# Editing a minibinder against a BclA C-terminal domain

The target is a BclA C-terminal domain-containing protein from the Terrabacteria group.

Target sequence: MPPDNAATVAPGTDVDFPQDGPTSGAAIVRTGPSTFNLSAIGTYQVLFQVSVSEAGQLVLTLDSGAGAVEQSYTVVGRATGTSQIVGMALVQTTVINSILTVRNPASESTALTITPLAGGTEPVSAHLVIMQIA

Starting binder: SNFKLYMAGTPSPNAKKNYFNLFLPGQGLAAEMVKNSKLSKSAKRELLERQFEVMLEGAELVAEKYPEDPFDDEEFFAEMRRRMQRALDEVDAQ

In silico complex, binder last:
Amino acid sequence: MPPDNAATVAPGTDVDFPQDGPTSGAAIVRTGPSTFNLSAIGTYQVLFQVSVSEAGQLVLTLDSGAGAVEQSYTVVGRATGTSQIVGMALVQTTVINSILTVRNPASESTALTITPLAGGTEPVSAHLVIMQIA
Amino acid sequence: SNFKLYMAGTPSPNAKKNYFNLFLPGQGLAAEMVKNSKLSKSAKRELLERQFEVMLEGAELVAEKYPEDPFDDEEFFAEMRRRMQRALDEVDAQ
Repeated sequence: MPPDNAATVAPGTDVDFPQDGPTSGAAIVRTGPSTFNLSAIGTYQVLFQVSVSEAGQLVLTLDSGAGAVEQSYTVVGRATGTSQIVGMALVQTTVINSILTVRNPASESTALTITPLAGGTEPVSAHLVIMQIA
Repeated sequence: SNFKLYMAGTPSPNAKKNYFNLFLPGQGLAAEMVKNSKLSKSAKRELLERQFEVMLEGAELVAEKYPEDPFDDEEFFAEMRRRMQRALDEVDAQ
């Protein structure tokens, strides 16, 4: 699908969530198309849903100041094409101002194409919910 | 409430439904992680209450932002409260 790069998430790169939804407080803020700052050291509940055309996996990353690190226990995926990848995890931060992303794991070989067409006739592409619970 | 949240996604005519469909399974998984932790019963109860409080606050913000979506808010909130009570009861029974 040319140009595939605009809708494609290569291995080792992050999913974009271009539209802000509801927010409360200032402790969690967007810093870019795919990046979200978690200001306080704490426990965060993270939910994500990303519809993709390919079989594949997604993982959460945290950047605690020395570069993004995949949180391998958070990996979820689907073995079938054109499906939703839904993930849920509790993430513990160790420093202030950690950066959270949802990533196509670097070890994967397949780019993922974001699509509104997975899961039925109603469009659904990508959603992220981040909640500080402690 | 002192809890903080952020939601983001892609533009969709079904945003309310999509967020609520994410909240339901997410609440269940998060509650299971707490129930299976090494925390004391009282700490588990406190954390479960926080999880549900933040999720209900988020759900209310979603319902306020997308009022034209016909999803049944009342049934969603009732189901979330039933799940909260069940999770608390399961911790008490440990």

All structures and binding changes here are computed predictions, not laboratory measurements.

## Round 1: Lys65Tyr

Lys65, on the binder's second helix, rests against target Gly21 and Pro22. With tyrosine here, the modelled interface improves greatly, and this design becomes the current lead.

Tyr65 touches the same residues, probably with a better fit, since a flat aromatic ring suits proline and the exposed backbone of glycine.

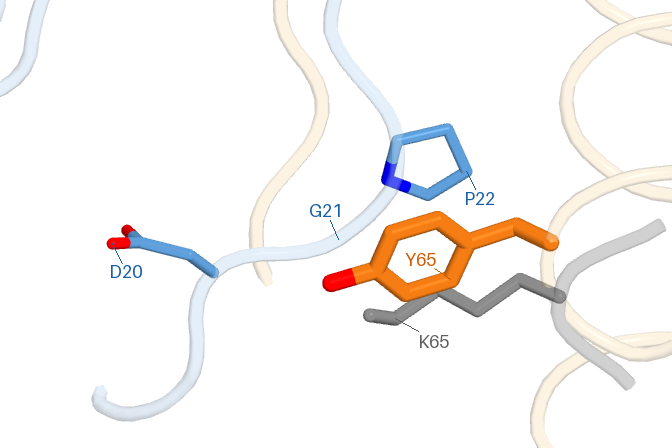
Lys65Tyr, with the old side chain in gray, the new one in orange and target Asp20, Gly21 and Pro22 in blue. Each close-up shows one of several predicted models, with close polar atoms joined by dashes; the text counts only contacts that most of the models share.

## Round 2: Met7Leu

Met7, in the binder's strand, forms backbone hydrogen bonds with target Gly21 and Pro22 and contacts Val129. Leucine is predicted to be very harmful, so methionine stays.

The binder shifts, and Leu7 pairs with target Gln19 instead. Methionine's flexible, nonpolar chain may help keep the strand aligned.

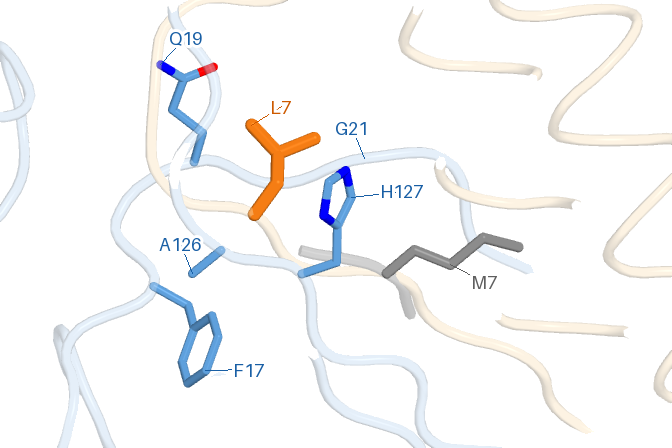
Met7Leu near target Gln19 and Gly21, with the old binder laid onto the new pose.

## Round 3: Ala30Ile

Ala30, on the binder's first helix, only grazes target Gln45 and Met88. Isoleucine is expected to reduce affinity sharply and is dropped.

Ile30 reaches target Gln45, Ala89 and Leu90, but binder Phe23 and Pro25 lose target Leu47 and Val86, respectively. The added bulk may nudge the helix out of place.

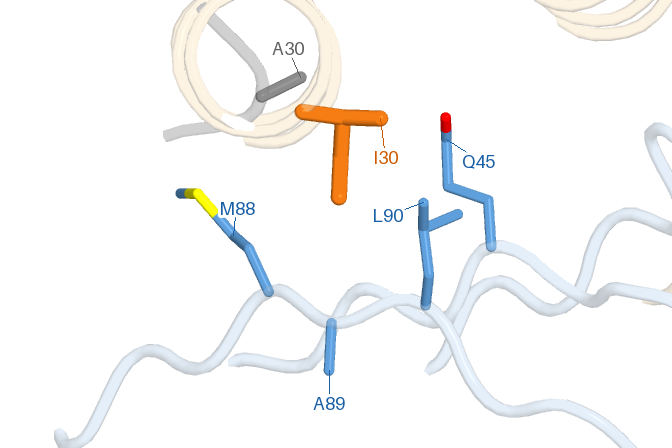
Ala30Ile beside target Gln45, Met88, Ala89 and Leu90.

## Round 4: Asn18Leu

In the binder's first helix, Asn18 hydrogen-bonds to the backbone of target Pro123 and touches His127. The modelled interface deteriorates markedly with leucine, and the current lead stands.

Leu18 only brushes target His127, and its side chain cannot donate a hydrogen bond, which may explain the loss.

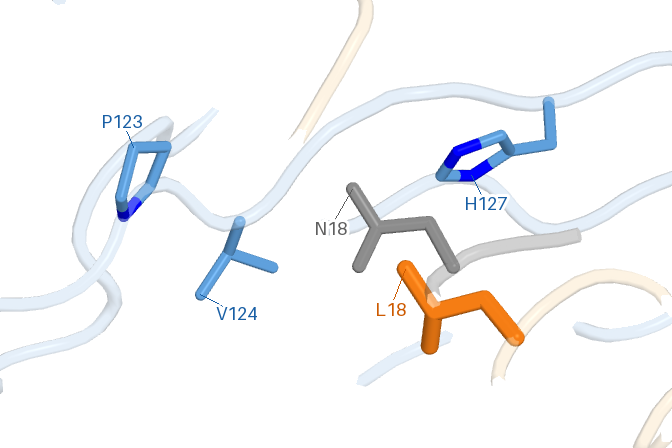
Asn18Leu beside target Pro123, Val124 and His127.

## Round 5: Thr10Arg

Thr10, in the loop after the binder's strand, hydrogen-bonds to the backbone of target Ser125 and Ala126. Arginine is predicted to be highly harmful and is not kept.

The binder repositions, with Arg10 bonding to target Ser125 but no longer to Ala126. Arginine is probably too long to replace threonine's close-set hydroxyl.

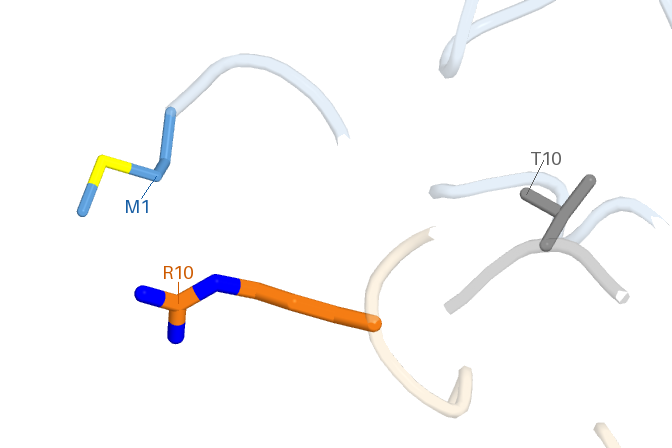
Thr10Arg near target Met1, with the old binder laid onto the new pose.

## Round 6: Leu5Trp

Leu5, in the binder's strand, bonds through its backbone to target Thr23 and Ser24 and leans on Met131. Tryptophan is expected to reduce affinity greatly, so leucine remains.

In a shifted pose, Trp5 pairs with target Gly21 and Pro22 and meets His127 and Val129, roughly where binder Met7 sat. The large ring seems to push the strand out of register.

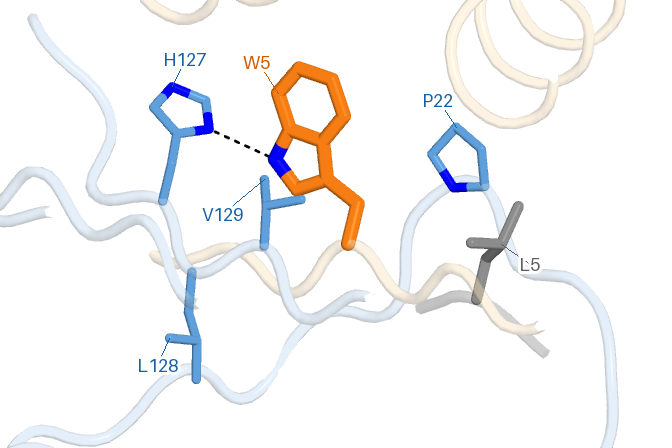
Leu5Trp near target Pro22, His127 and Val129, with the old binder laid onto the new pose.

## Round 7: Leu29Arg

From the binder's first helix, Leu29 covers target Val86, Gly87 and Met88. With arginine, the modelled interface deteriorates severely, and the edit is discarded.

Arg29 retains only target Met88. A charged group likely suits this nonpolar patch poorly.

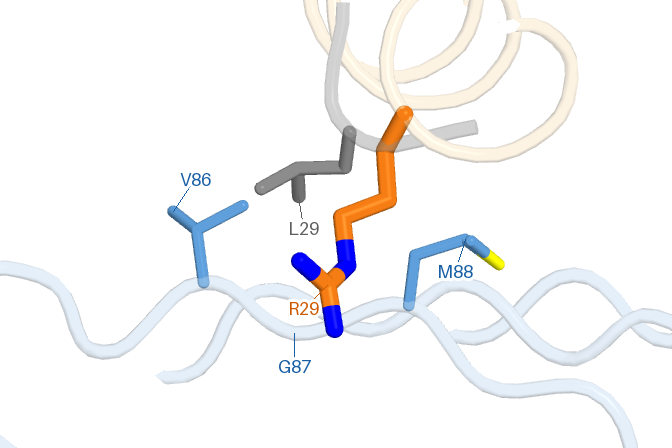
Leu29Arg beside target Val86, Gly87 and Met88.

## Round 8: Gln51Phe

Gln51, on the binder's second helix, hydrogen-bonds to target Gln45 and touches Leu90. Phenylalanine is predicted to be very harmful, leaving the current lead unchanged.

Phe51 lies against target Ile133 instead, which apparently cannot make up for the lost polar pairing.

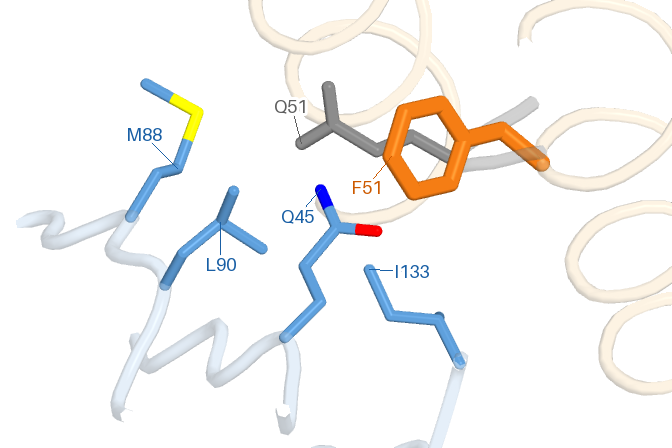
Gln51Phe among target Gln45, Met88, Leu90 and Ile133.

## Round 9: Asn18Asp

This edit puts an acid in place of binder Asn18, the partner of target Pro123 and His127. It is expected to reduce affinity substantially and is set aside.

Asp18 still touches target His127 but loses the bond to Pro123. Like leucine, aspartate has no side-chain donor for a backbone carbonyl, suggesting that size alone is not enough.

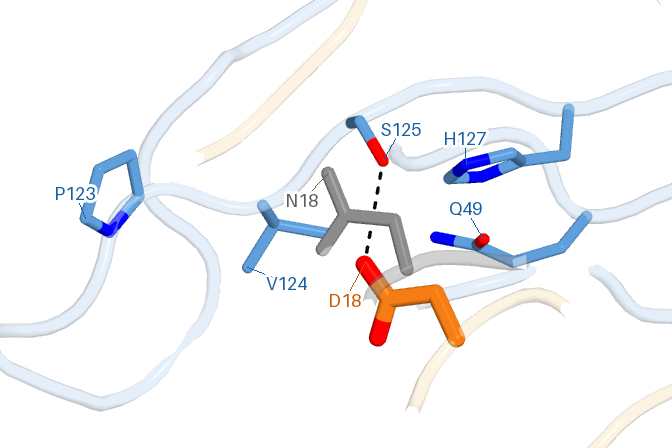
Asn18Asp near target Pro123, Val124 and His127.

## Round 10: Tyr6Asn

Tyr6, in the binder's strand, hydrogen-bonds to target Asp20 and lies across Thr23, Ile28, Val29, Arg30 and Phe36. Asparagine is predicted to be harmless but no better, so tyrosine stays.

Asn6 keeps target Ile28 and Phe36 as neighbors and retains the backbone pairing with Ile130. A new hydrogen bond to the backbone of target Ile28 may offset the lost contacts.

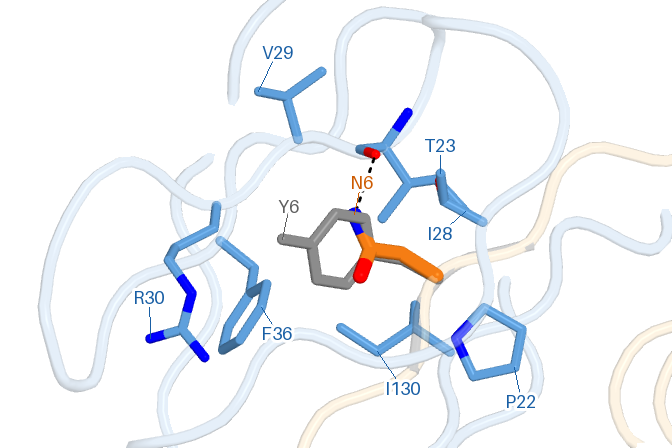
Tyr6Asn among target Thr23, Ile28, Phe36 and Ile130.

## Round 11: Leu22Trp

Leu22, on the binder's first helix, nestles against target Leu47, Phe48 and His127. The modelled interface deteriorates greatly with tryptophan, which is not carried forward.

Trp22 hydrogen-bonds to target His127 and reaches Gln49 and Val129, but the binder moves and its strand changes partners. The ring is probably too large for the original seat.

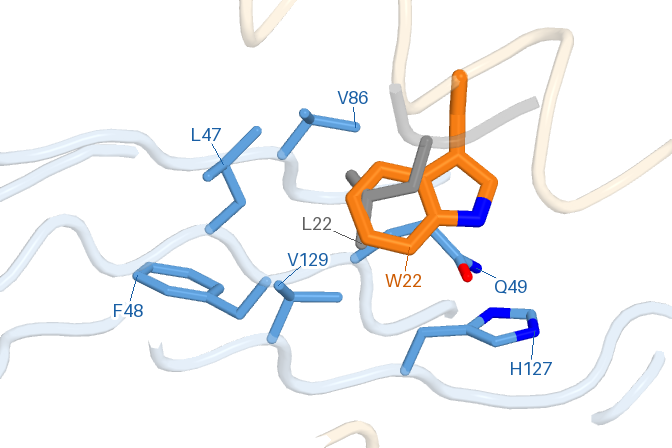
Leu22Trp among target Leu47, Gln49, His127 and Val129.

## Round 12: Met7Gln

Glutamine, unbranched but polar, replaces binder Met7 next to target Pro22 and Val129. The edit is predicted to be strongly harmful, and the current lead holds.

The pose shifts and Gln7 pairs with target Gln19, as leucine did. The site appears to need both methionine's shape and its nonpolar character.

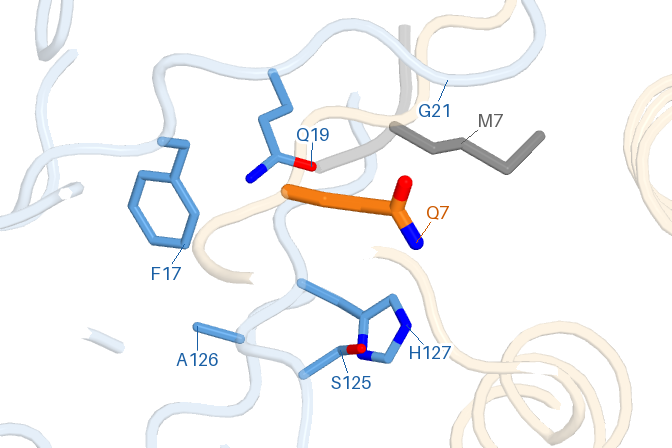
Met7Gln near target Gln19 and Gly21, with the old binder laid onto the new pose.

## Round 13: Lys4Ser

Lys4 begins the binder's strand, touching target Ala27 and pairing with the backbone of Gln132. Serine is expected to enhance affinity, and it joins Tyr65 in the current lead.

Ser4 keeps that pairing, hydrogen-bonds to the backbone of target Ala26 and Ala27, and contacts Gly25 and Ile28. A short polar side chain likely tucks against this target loop better than lysine can.

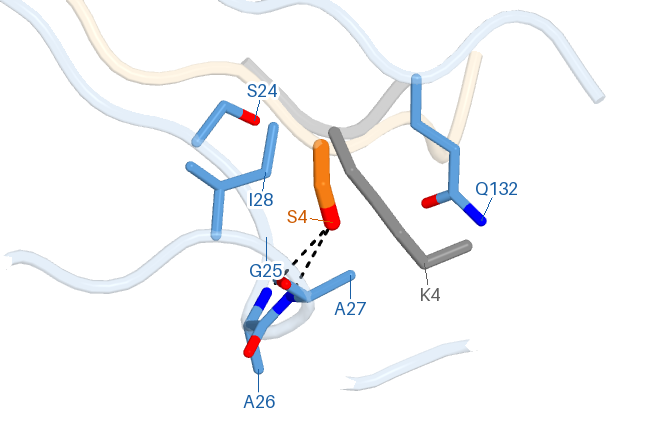
Lys4Ser beside target Gly25, Ala26, Ala27 and Gln132.

## Round 14: Leu47Tyr

The binder's own Leu47, on its second helix, touches target Leu90. With tyrosine, the modelled interface deteriorates sharply, so leucine is retained.

Tyr47 finds no consistent partner on the target. Its longer, rigid side chain may not fit where leucine does.

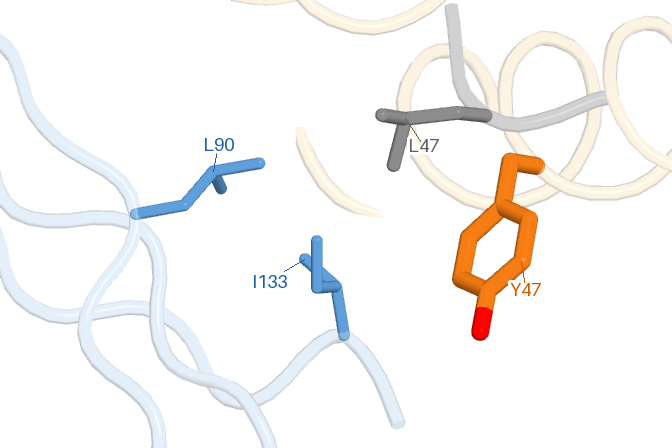
Leu47Tyr near target Leu90 and Ile133.

## Round 15: Tyr6Leu

Leucine replaces binder Tyr6, whose partners include target Asp20, Ile28, Arg30 and Phe36. Predicted affinity is essentially unchanged, and the current lead keeps tyrosine.

Leu6 loses target Asp20 and Arg30 but holds Thr23, Ile28, Val29, Phe36 and the pairing with Ile130. Backbone pairing and modest packing seem sufficient here.

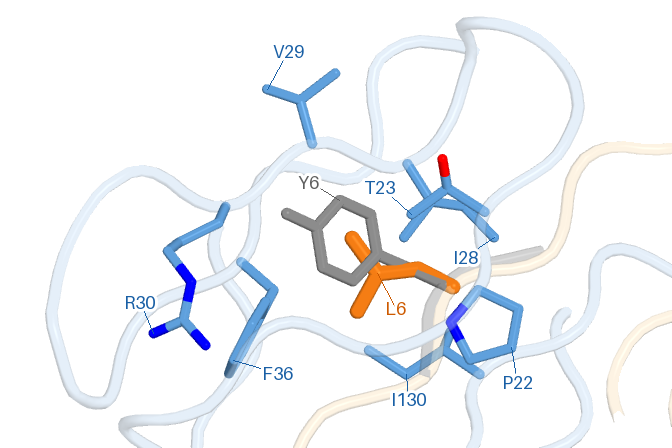
Tyr6Leu among target Thr23, Ile28, Val29 and Phe36.

## Round 16: Ser4Asn

Binder Ser4 hydrogen-bonds to the backbone of target Ala26 and Ala27. Asparagine is predicted to be harmless, with no clear gain, so serine stays.

Asn4 preserves those bonds and adds one to target Gln132, though it loses Gly25. Either small polar residue apparently satisfies the loop.

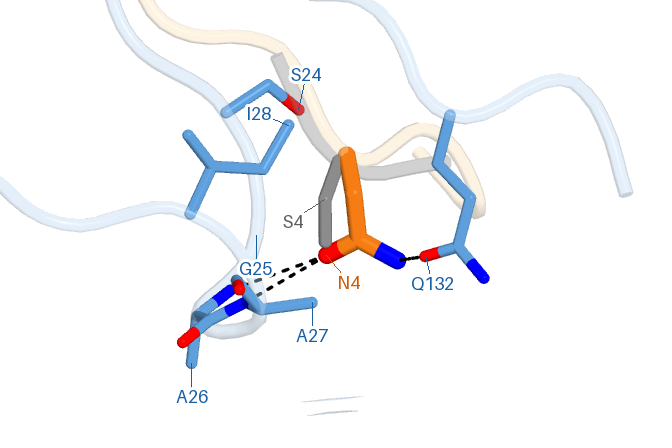
Ser4Asn beside target Ala26, Ala27, Ile28 and Gln132.

## The resulting design

The best design carries Lys65Tyr and Lys4Ser, and its modelled interface is confidently predicted and greatly improved over the start.

Final binder: SNFSLYMAGTPSPNAKKNYFNLFLPGQGLAAEMVKNSKLSKSAKRELLERQFEVMLEGAELVAEYYPEDPFDDEEFFAEMRRRMQRALDEVDAQ

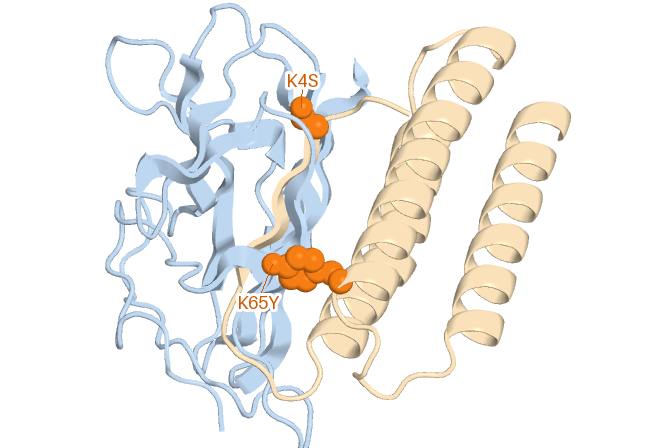
The final complex, with the target in pale blue, the binder in pale orange and the side chains from Lys4Ser and Lys65Tyr as orange spheres.

## What this target wants

The predictions favor a binder strand, residues 4 to 9, paired with the target backbone along Gln19 to Ser24 on one side and Leu128 to Gln132 on the other. They prefer a small polar residue at binder position 4, leucine at 5, methionine at 7 and threonine just beyond at 10. Position 6 accepts tyrosine, asparagine or leucine.

On the binder's helices, they favor tyrosine at 65 over target Gly21 and Pro22, leucines at 22, 29 and 47 against largely nonpolar patches, and a small residue at 30. Amides fare best at 18 and 51, although the final model lacks the bond from Asn18 to target Pro123, so that explanation is tentative.

The predictions argue against extra bulk at binder positions 5, 10, 22, 30 and 47, and against the charges tried at 18 and 29. New contacts alone are a poor guide: every edit that shifts the pose is predicted to be very harmful, whatever it gains locally.